# A nanobody against PTS sugar transporter subunit IIA

The surface this nanobody covers is one face of a helix and its flanking loops, where aromatic and aliphatic side chains surround a glutamine, with a histidine just past the helix's end. The target is PTS sugar transporter subunit IIA from an uncultured Faecalibaculum species, possibly a single domain of it. All structures and binding effects described here are computed, and none has been measured.

Target sequence: MTRILLAGHGSWAAGMKSGVEMVAGPQPAMEAVNFTGNTEQLAADLKAAAAHGQDLLVLCDLAGGYPFQCAALQFHDRPQTVVAGGVSAPMVLELVLQLEKTPAELMKLAEEAGHKAIRFMTF

Starting nanobody: QVQLQESGGGLVQAGGSLRLSCAASGSVPRILLAGWYRQAPGKQREFVAISILDLTKYAGSVKGRFTISRDNAKNTVYLQMNSLEPEDTAVYYCNVYMDSEKYWGQGTQVTVSA

Predicted structure:
Amino acid sequence: MTRILLAGHGSWAAGMKSGVEMVAGPQPAMEAVNFTGNTEQLAADLKAAAAHGQDLLVLCDLAGGYPFQCAALQFHDRPQTVVAGGVSAPMVLELVLQLEKTPAELMKLAEEAGHKAIRFMTF
Amino acid sequence: QVQLQESGGGLVQAGGSLRLSCAASGSVPRILLAGWYRQAPGKQREFVAISILDLTKYAGSVKGRFTISRDNAKNTVYLQMNSLEPEDTAVYYCNVYMDSEKYWGQGTQVTVSA
Repeated sequence: MTRILLAGHGSWAAGMKSGVEMVAGPQPAMEAVNFTGNTEQLAADLKAAAAHGQDLLVLCDLAGGYPFQCAALQFHDRPQTVVAGGVSAPMVLELVLQLEKTPAELMKLAEEAGHKAIRFMTF
Repeated sequence: QVQLQESGGGLVQAGGSLRLSCAASGSVPRILLAGWYRQAPGKQREFVAISILDLTKYAGSVKGRFTISRDNAKNTVYLQMNSLEPEDTAVYYCNVYMDSEKYWGQGTQVTVSA
């Protein structure tokens, strides 16, 4: 089973977890880590959140942002681990009923769902 | 097609320095994450150094002696190796991510004599 680790600036990760759980119900395999400027705390929180040893999908607010970079450094040699940025709520919602899939398989599904979810109206 | 060309290896006496290069060629997007790994005879491949954007990390055994760097204009990754020890003898591999795809170099031999 793959576990999801949300990591982002400010309360983005907590907010994403809250919003996803409002729509899809409780998600015990999904954890949120917030970056509020303390780099040592972020590194410690990421390490603690990944201590379970299961397959890991790290989903970040911004590709190349500090939480993304820190996760990449922390997990660069961890097997069955993907670190991704630019994550939207539809991407996370696509995954929460499919956690038996590997992180790589999940990321392919999330990427497609994220692109398809962008809709708008111009008045 | 992306190709990685490693260079800069060779034979050096203990205490010496080498600079490894890993150049990406072809129709190549920018390097997102770059790293160096090494494998000594009879041992597992081990992490040496990694760079992603603004952050770097080093294996404890090389910290303070080795420096990873990048030249994004040339799509090239470097490993500056100072104060070399016989224990640094290994084949060194570069590893890069470009977008979602991972690439490995063929390896370059570094031999450090006592």

Residues are numbered sequentially along each chain, not by an antibody scheme. At the start, the binder's CDR2 loop lies across target G64, Y66, F68, Q69, A72 and L73 and reaches H76. Binder L32, in CDR1, touches target F68, while framework residues Y37 and F47 meet target H76, the former through a hydrogen bond. Each step is compared with the baseline, the best design up to that point.

## 1. I52→L and L53→A

Both mutations fall in CDR2, where I52 packs against target F68, Q69, A72 and L73, and L53 against target G64 and Q69. The variant is expected to be a weaker binder and is not carried forward. Its placement on the target is uncertain. Moving the branch point at 52 may spoil the fit, or shortening 53 may remove useful surface, but the pair cannot be separated.

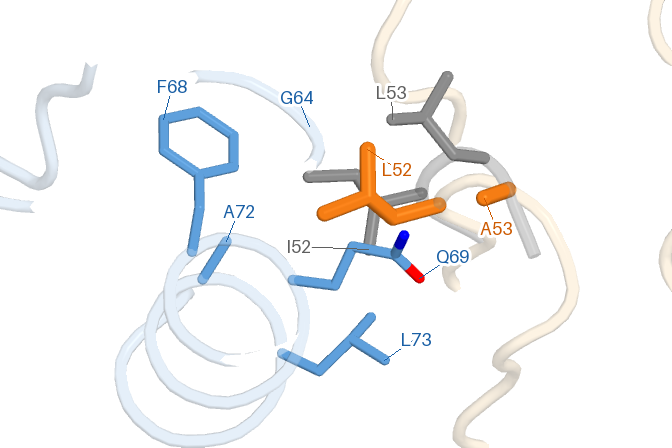
Binder mutations I52→L and L53→A beside target G64, F68, Q69, A72 and L73, with old side chains gray, new ones orange and target residues blue. Only one of the repeated predictions is pictured each time, with dashes for its possible hydrogen bonds; the discussion ignores those that don't recur across predictions.

## 2. D54→E and T56→S

In CDR2, D54 hydrogen-bonds to target Q69 through both backbone and side chain, while T56 only grazes target L73. Predicted binding is essentially unchanged, so the baseline stands. E54 keeps only the backbone bond, and S56 remains at the fringe of L73. The lost side-chain bond may be worth little because water can take its place.

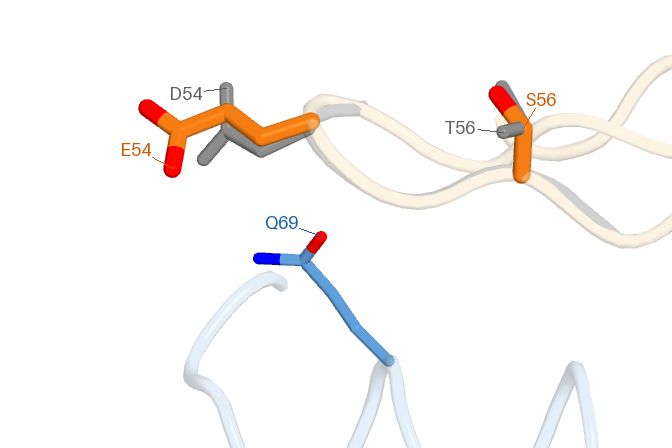
Binder D54→E and T56→S with target Q69.

## 3. K57→Y

K57, in CDR2, rests against target L73. Tyrosine here is predicted to diminish binding sharply and is discarded. No reliable binding pose emerges. Lysine's flexible hydrocarbon stem can lie along a leucine while its charge stays in water, an arrangement that a rigid ring probably cannot copy.

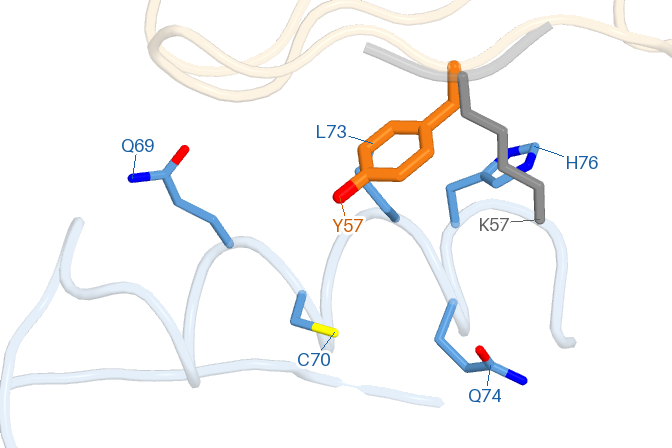
Binder K57→Y, overlaid on the earlier design's pose, near target L73, Q74 and H76.

## 4. L55→T and K57→S

Two CDR2 residues become small and polar: L55, which touches target Y66, Q69 and L73, and K57, which shares L73. The predicted effect is strongly negative, and neither mutation is kept. The variant has no well-defined position on the target. Both replacements remove hydrocarbon from around L73, a plausible cause, although their individual shares are unknown.

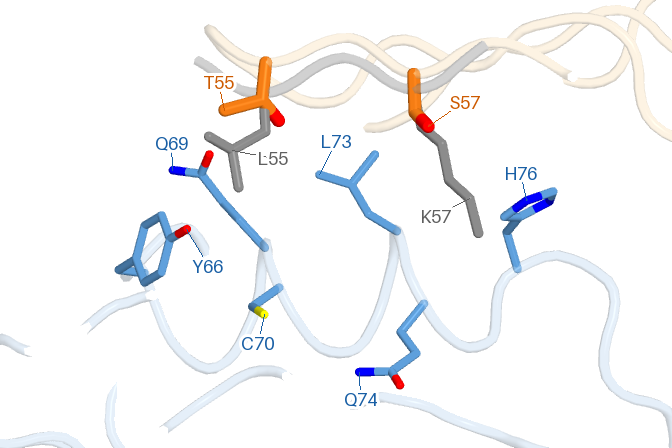
Binder L55→T and K57→S with target Y66, Q69 and L73.

## 5. T56→F and K57→Y

Aromatic rings replace CDR2 residues T56, at the edge of target L73, and K57, which lies against it. This is expected to reduce affinity greatly, leaving the baseline in place. The pose is unresolved. K57→Y was similarly costly alone, so phenylalanine offers no rescue and its own effect remains hidden.

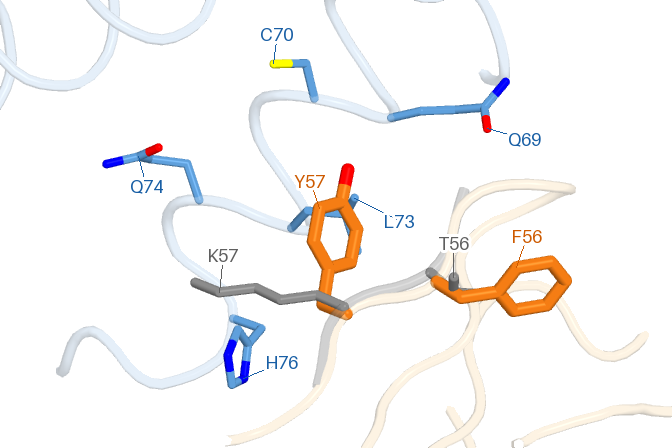
Binder T56→F and K57→Y, overlaid on the earlier design's pose, near target L73, Q74 and H76.

## 6. I50→V

I50, at the start of CDR2, contacts target H76. With valine, predicted binding stays about level, and the mutation is not adopted. V50 still reaches H76, suggesting that isoleucine's extra carbon is dispensable in this arrangement of the loop.

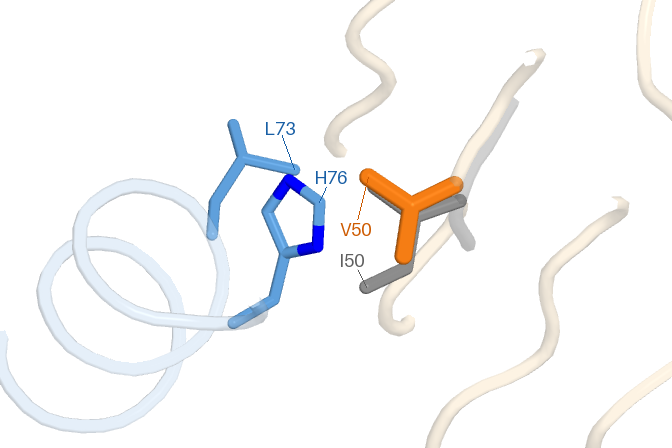
Binder I50→V beside target L73 and H76.

## 7. D54→E

This step lengthens D54 alone, the CDR2 residue whose backbone and side chain both bond to target Q69. The predicted effect is neutral, and aspartate stays. As in step 2, the backbone bond survives and the side-chain bond does not, which suggests that the latter adds little here.

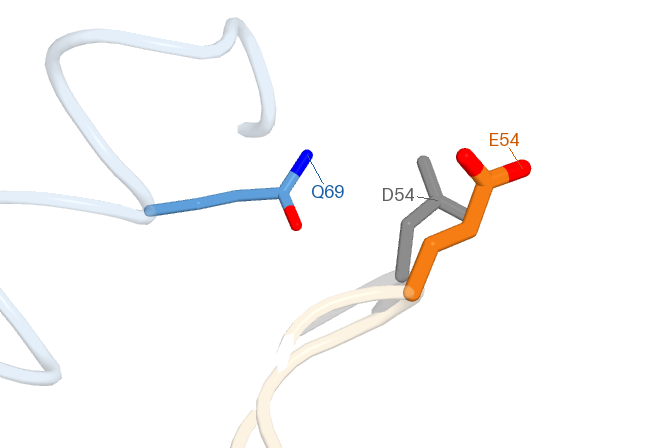
Binder D54→E with target Q69.

## 8. I52→Y

I52 sits in CDR2 against target F68, Q69, A72 and L73. The tyrosine variant is expected to be a weaker binder and is set aside. It cannot be placed on the target with confidence. A large ring probably lacks room between the loop and the helix, even with an aromatic partner such as F68 nearby.

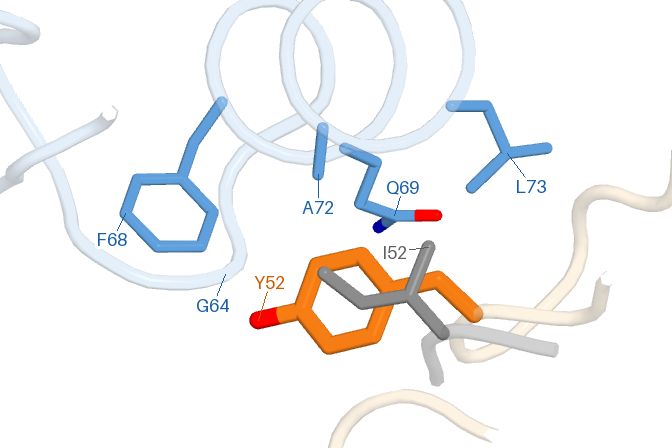
Binder I52→Y among target F68, Q69, A72 and L73.

## 9. I52→L and L55→F

These CDR2 mutations replace I52, which touches target F68, Q69, A72 and L73, and L55, which touches Y66, Q69 and L73. Predicted binding is greatly reduced, and the baseline holds. No dependable pose remains to inspect. Both new residues are hydrophobic, so shape is the likelier problem, though neither can be blamed individually.

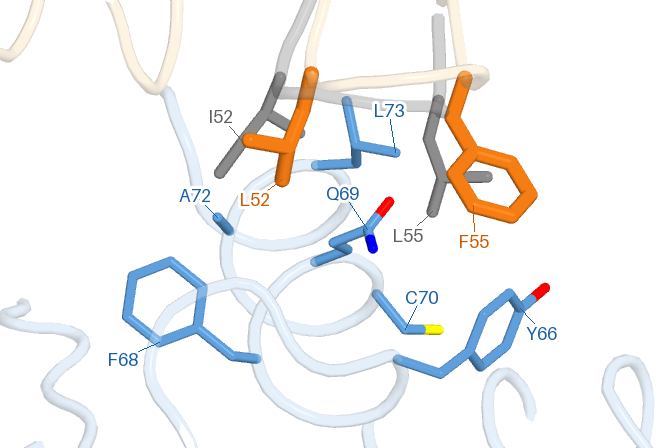
Binder I52→L and L55→F with target Y66, F68, Q69, A72 and L73.

## 10. L32→P and I50→Y

L32 in CDR1 contacts target F68, and I50 in CDR2 contacts target H76. Together the mutations are predicted to diminish binding severely, and both are dropped. The binding geometry becomes uncertain. Proline could distort CDR1, tyrosine could crowd H76, or both could happen.

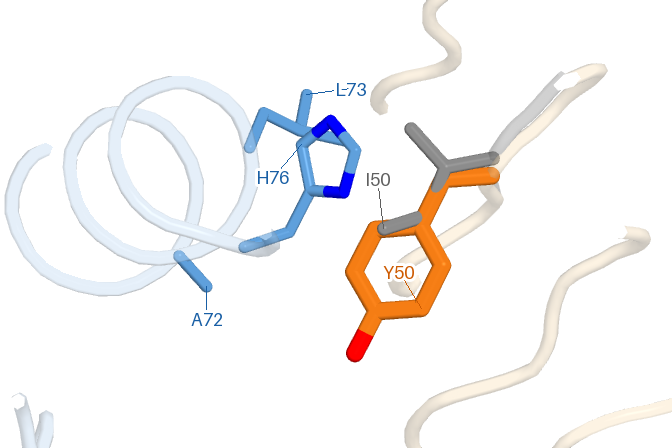
Binder I50→Y near target A72, L73 and H76.

## 11. L55→I

L55, in CDR2, nestles against target Y66, Q69 and L73. Its isomer is expected to reduce affinity drastically, so leucine stays. The variant finds no convincing pose. Isoleucine has the same volume but branches next to the backbone, which may strain the turn or keep the side chain from reaching its partners.

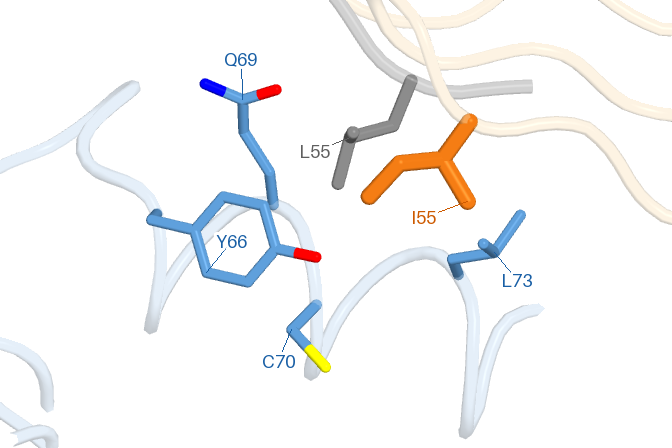
Binder L55→I with target Y66, Q69, C70 and L73.

## 12. I52→S

A small polar residue replaces I52, the CDR2 side chain that meets target F68, Q69, A72 and L73. The mutation is predicted to boost binding, and this design becomes the baseline.

S52 touches only Q69 and hydrogen-bonds to it. Elsewhere on the binder, L33 now contacts target A72, the L53 backbone bonds to Q69, and D54 packs against Q69. In exchange, Y37 loses its bond to target H76, and L53 loses its packing against G64 and Q69. The smaller residue probably lets the loop settle differently around Q69, consistent with the poorer predictions for variants carrying leucine or tyrosine here.

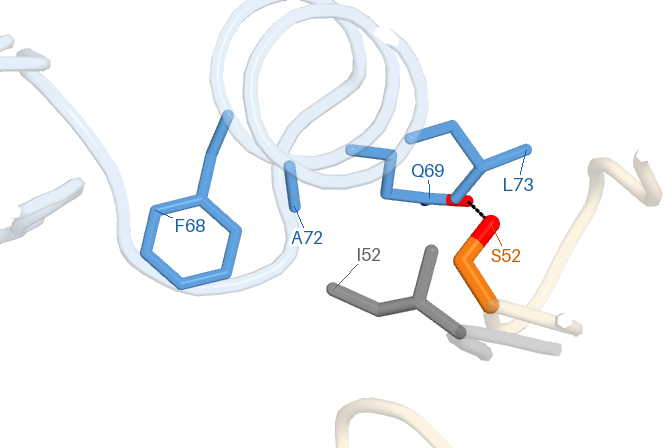
Binder I52→S beside target F68, Q69, A72 and L73.

## 13. D54→Q and K57→A

In the new baseline's CDR2, D54 bonds to and packs against target Q69, while K57 touches target L73 and H76. The predicted effect of changing both is strongly negative, and the baseline is retained. Q54 preserves aspartate's contacts, whereas A57 only skims L73 and misses H76. That points toward the lost lysine, but removing the charge at 54 could also contribute.

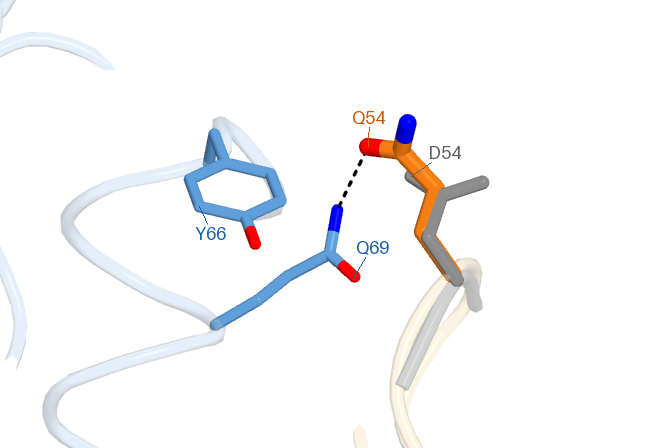
Binder D54→Q with target Y66 and Q69.

## 14. I50→V

CDR2 residue I50, still against target H76, is shortened again, now with serine at 52. Predicted binding is reduced, so isoleucine remains. V50 touches both L73 and H76, and binder L53 regains contact with target Q69, so the contacts do not explain the decline. Comparison with step 6 suggests that a mutation's effect depends on its neighbors.

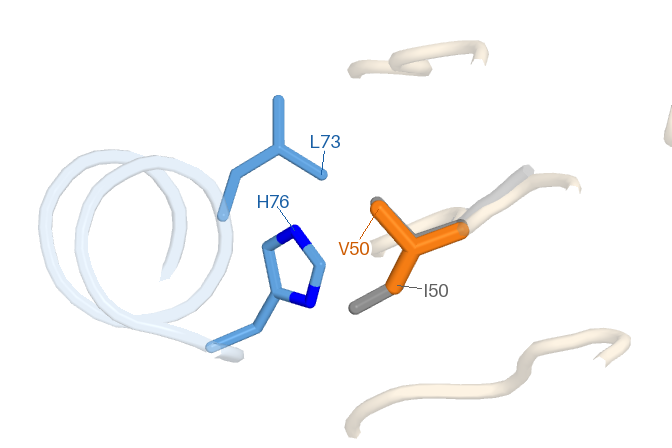
Binder I50→V with target L73 and H76.

## 15. T56→M

T56 in CDR2 makes only glancing contact with target L73. Methionine is expected to reduce affinity and is not retained. M56 is just as peripheral, while binder D54 loses its side-chain bond and packing with target Q69, and L53 gains packing there. A disturbed loop is a possible cause, since losing that bond had little predicted effect in step 7.

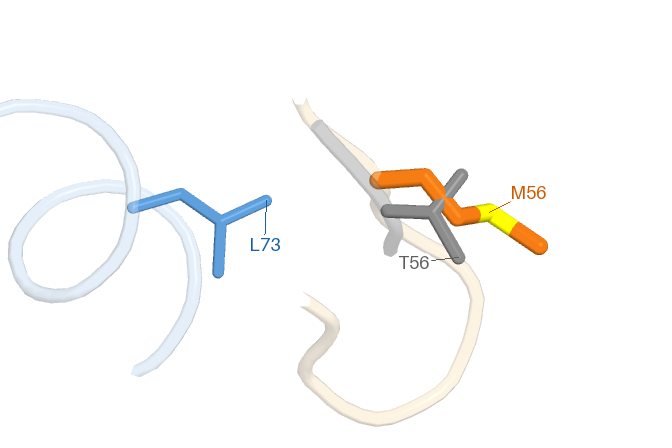
Binder T56→M near target L73.

## 16. L55→I

CDR2 residue L55 now contacts target C70 as well as Y66, Q69 and L73. With isoleucine, the design is expected to be a much weaker binder, and the baseline stands. Again no trustworthy pose is found. The need for leucine's shape apparently survives the change at 52.

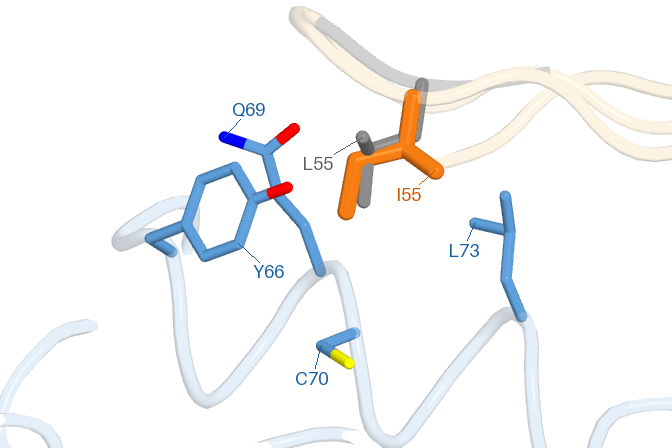
Binder L55→I among target Y66, Q69, C70 and L73.

## 17. M98→I and S100→N

These mutations lie in CDR3, where neither M98 nor S100 makes steady contact with the target. Predicted binding is improved, and both enter the baseline.

I98 still has no steady partner, and N100 only brushes target E111. In CDR2, L53 recovers its packing against target G64 and Q69, while S52 loses its hydrogen bond to Q69. The benefit may be indirect, through a shift in how the binder sits, and cannot be assigned to either mutation alone.

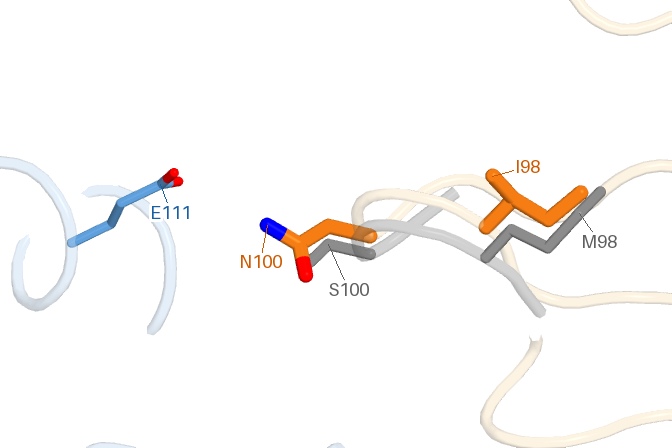
Binder M98→I and S100→N with target E111.

## 18. L32→I and L55→V

L32 in CDR1 lies against target F68, and L55 in CDR2 now meets target Y66, Q69 and C70. The pair is predicted to diminish binding greatly and is rejected. The complex has no dependable pose. Valine branches next to the backbone, like isoleucine and threonine, so position 55 is the natural suspect, although L32→I may add to the loss.

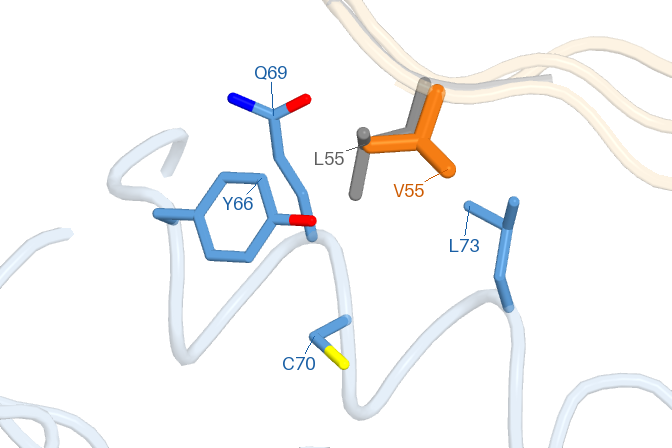
Binder L55→V with target Y66, Q69, C70 and L73.

## 19. L53→R

L53, in CDR2, packs against target G64 and Q69 and bonds to Q69 through its backbone. With arginine, predicted binding is about the same, so leucine is kept. R53 retains the backbone bond but not the packing. Binder S52 regains its bond to Q69, and L32 loses contact with target F68. These changes may offset each other, with the backbone mattering more than the side chain at 53.

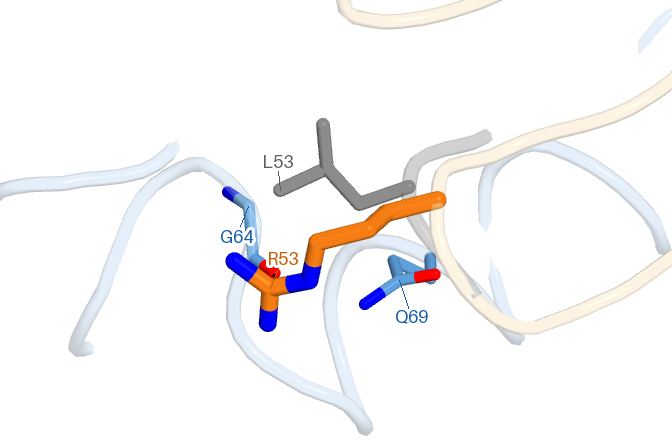
Binder L53→R beside target G64 and Q69.

## The resulting design

The best design is that of step 17, carrying I52→S, M98→I and S100→N. It is expected to be a much stronger binder than the starting nanobody, although its modelled interface is only moderately certain.

Final nanobody: QVQLQESGGGLVQAGGSLRLSCAASGSVPRILLAGWYRQAPGKQREFVAISSLDLTKYAGSVKGRFTISRDNAKNTVYLQMNSLEPEDTAVYYCNVYIDNEKYWGQGTQVTVSA

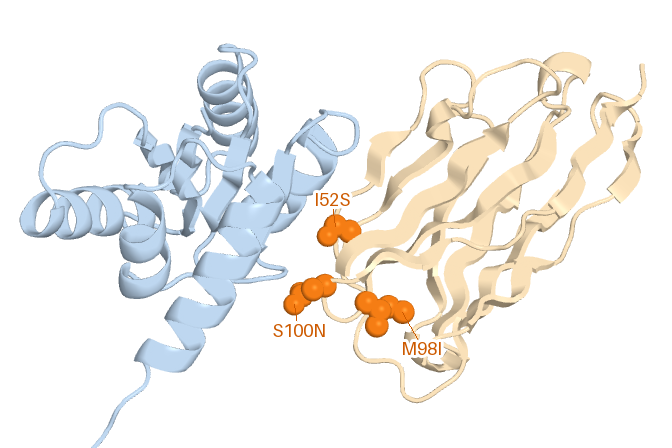
The whole final complex, with the target pale blue, the binder pale orange and side chains that differ from the start as orange spheres.

## What this target wants from a binder

The predictions favor a CDR2 loop fitted around target Q69, held by backbone hydrogen bonds from binder positions 53 and 54. They favor small serine at 52, leucine at 55 against target Y66, Q69 and C70, and lysine at 57, which in the final model packs against target L73 and hydrogen-bonds to its backbone. Positions 53 and 54 appear more tolerant, accepting arginine and glutamate respectively.

Around this center, hydrophobic binder residues complete the modelled interface: L32 on target F68, L33 on A72, and F47 and I50 on H76. In CDR3, I98 and N100 are favored as a pair.

The predictions argue against bulk at 52, tyrosine at 57, methionine at 56 and, once serine occupies 52, valine at 50. Every variant that replaces L55 is predicted to bind far more weakly, even with isoleucine as the only change, so this surface appears to select for side-chain shape as well as hydrophobicity.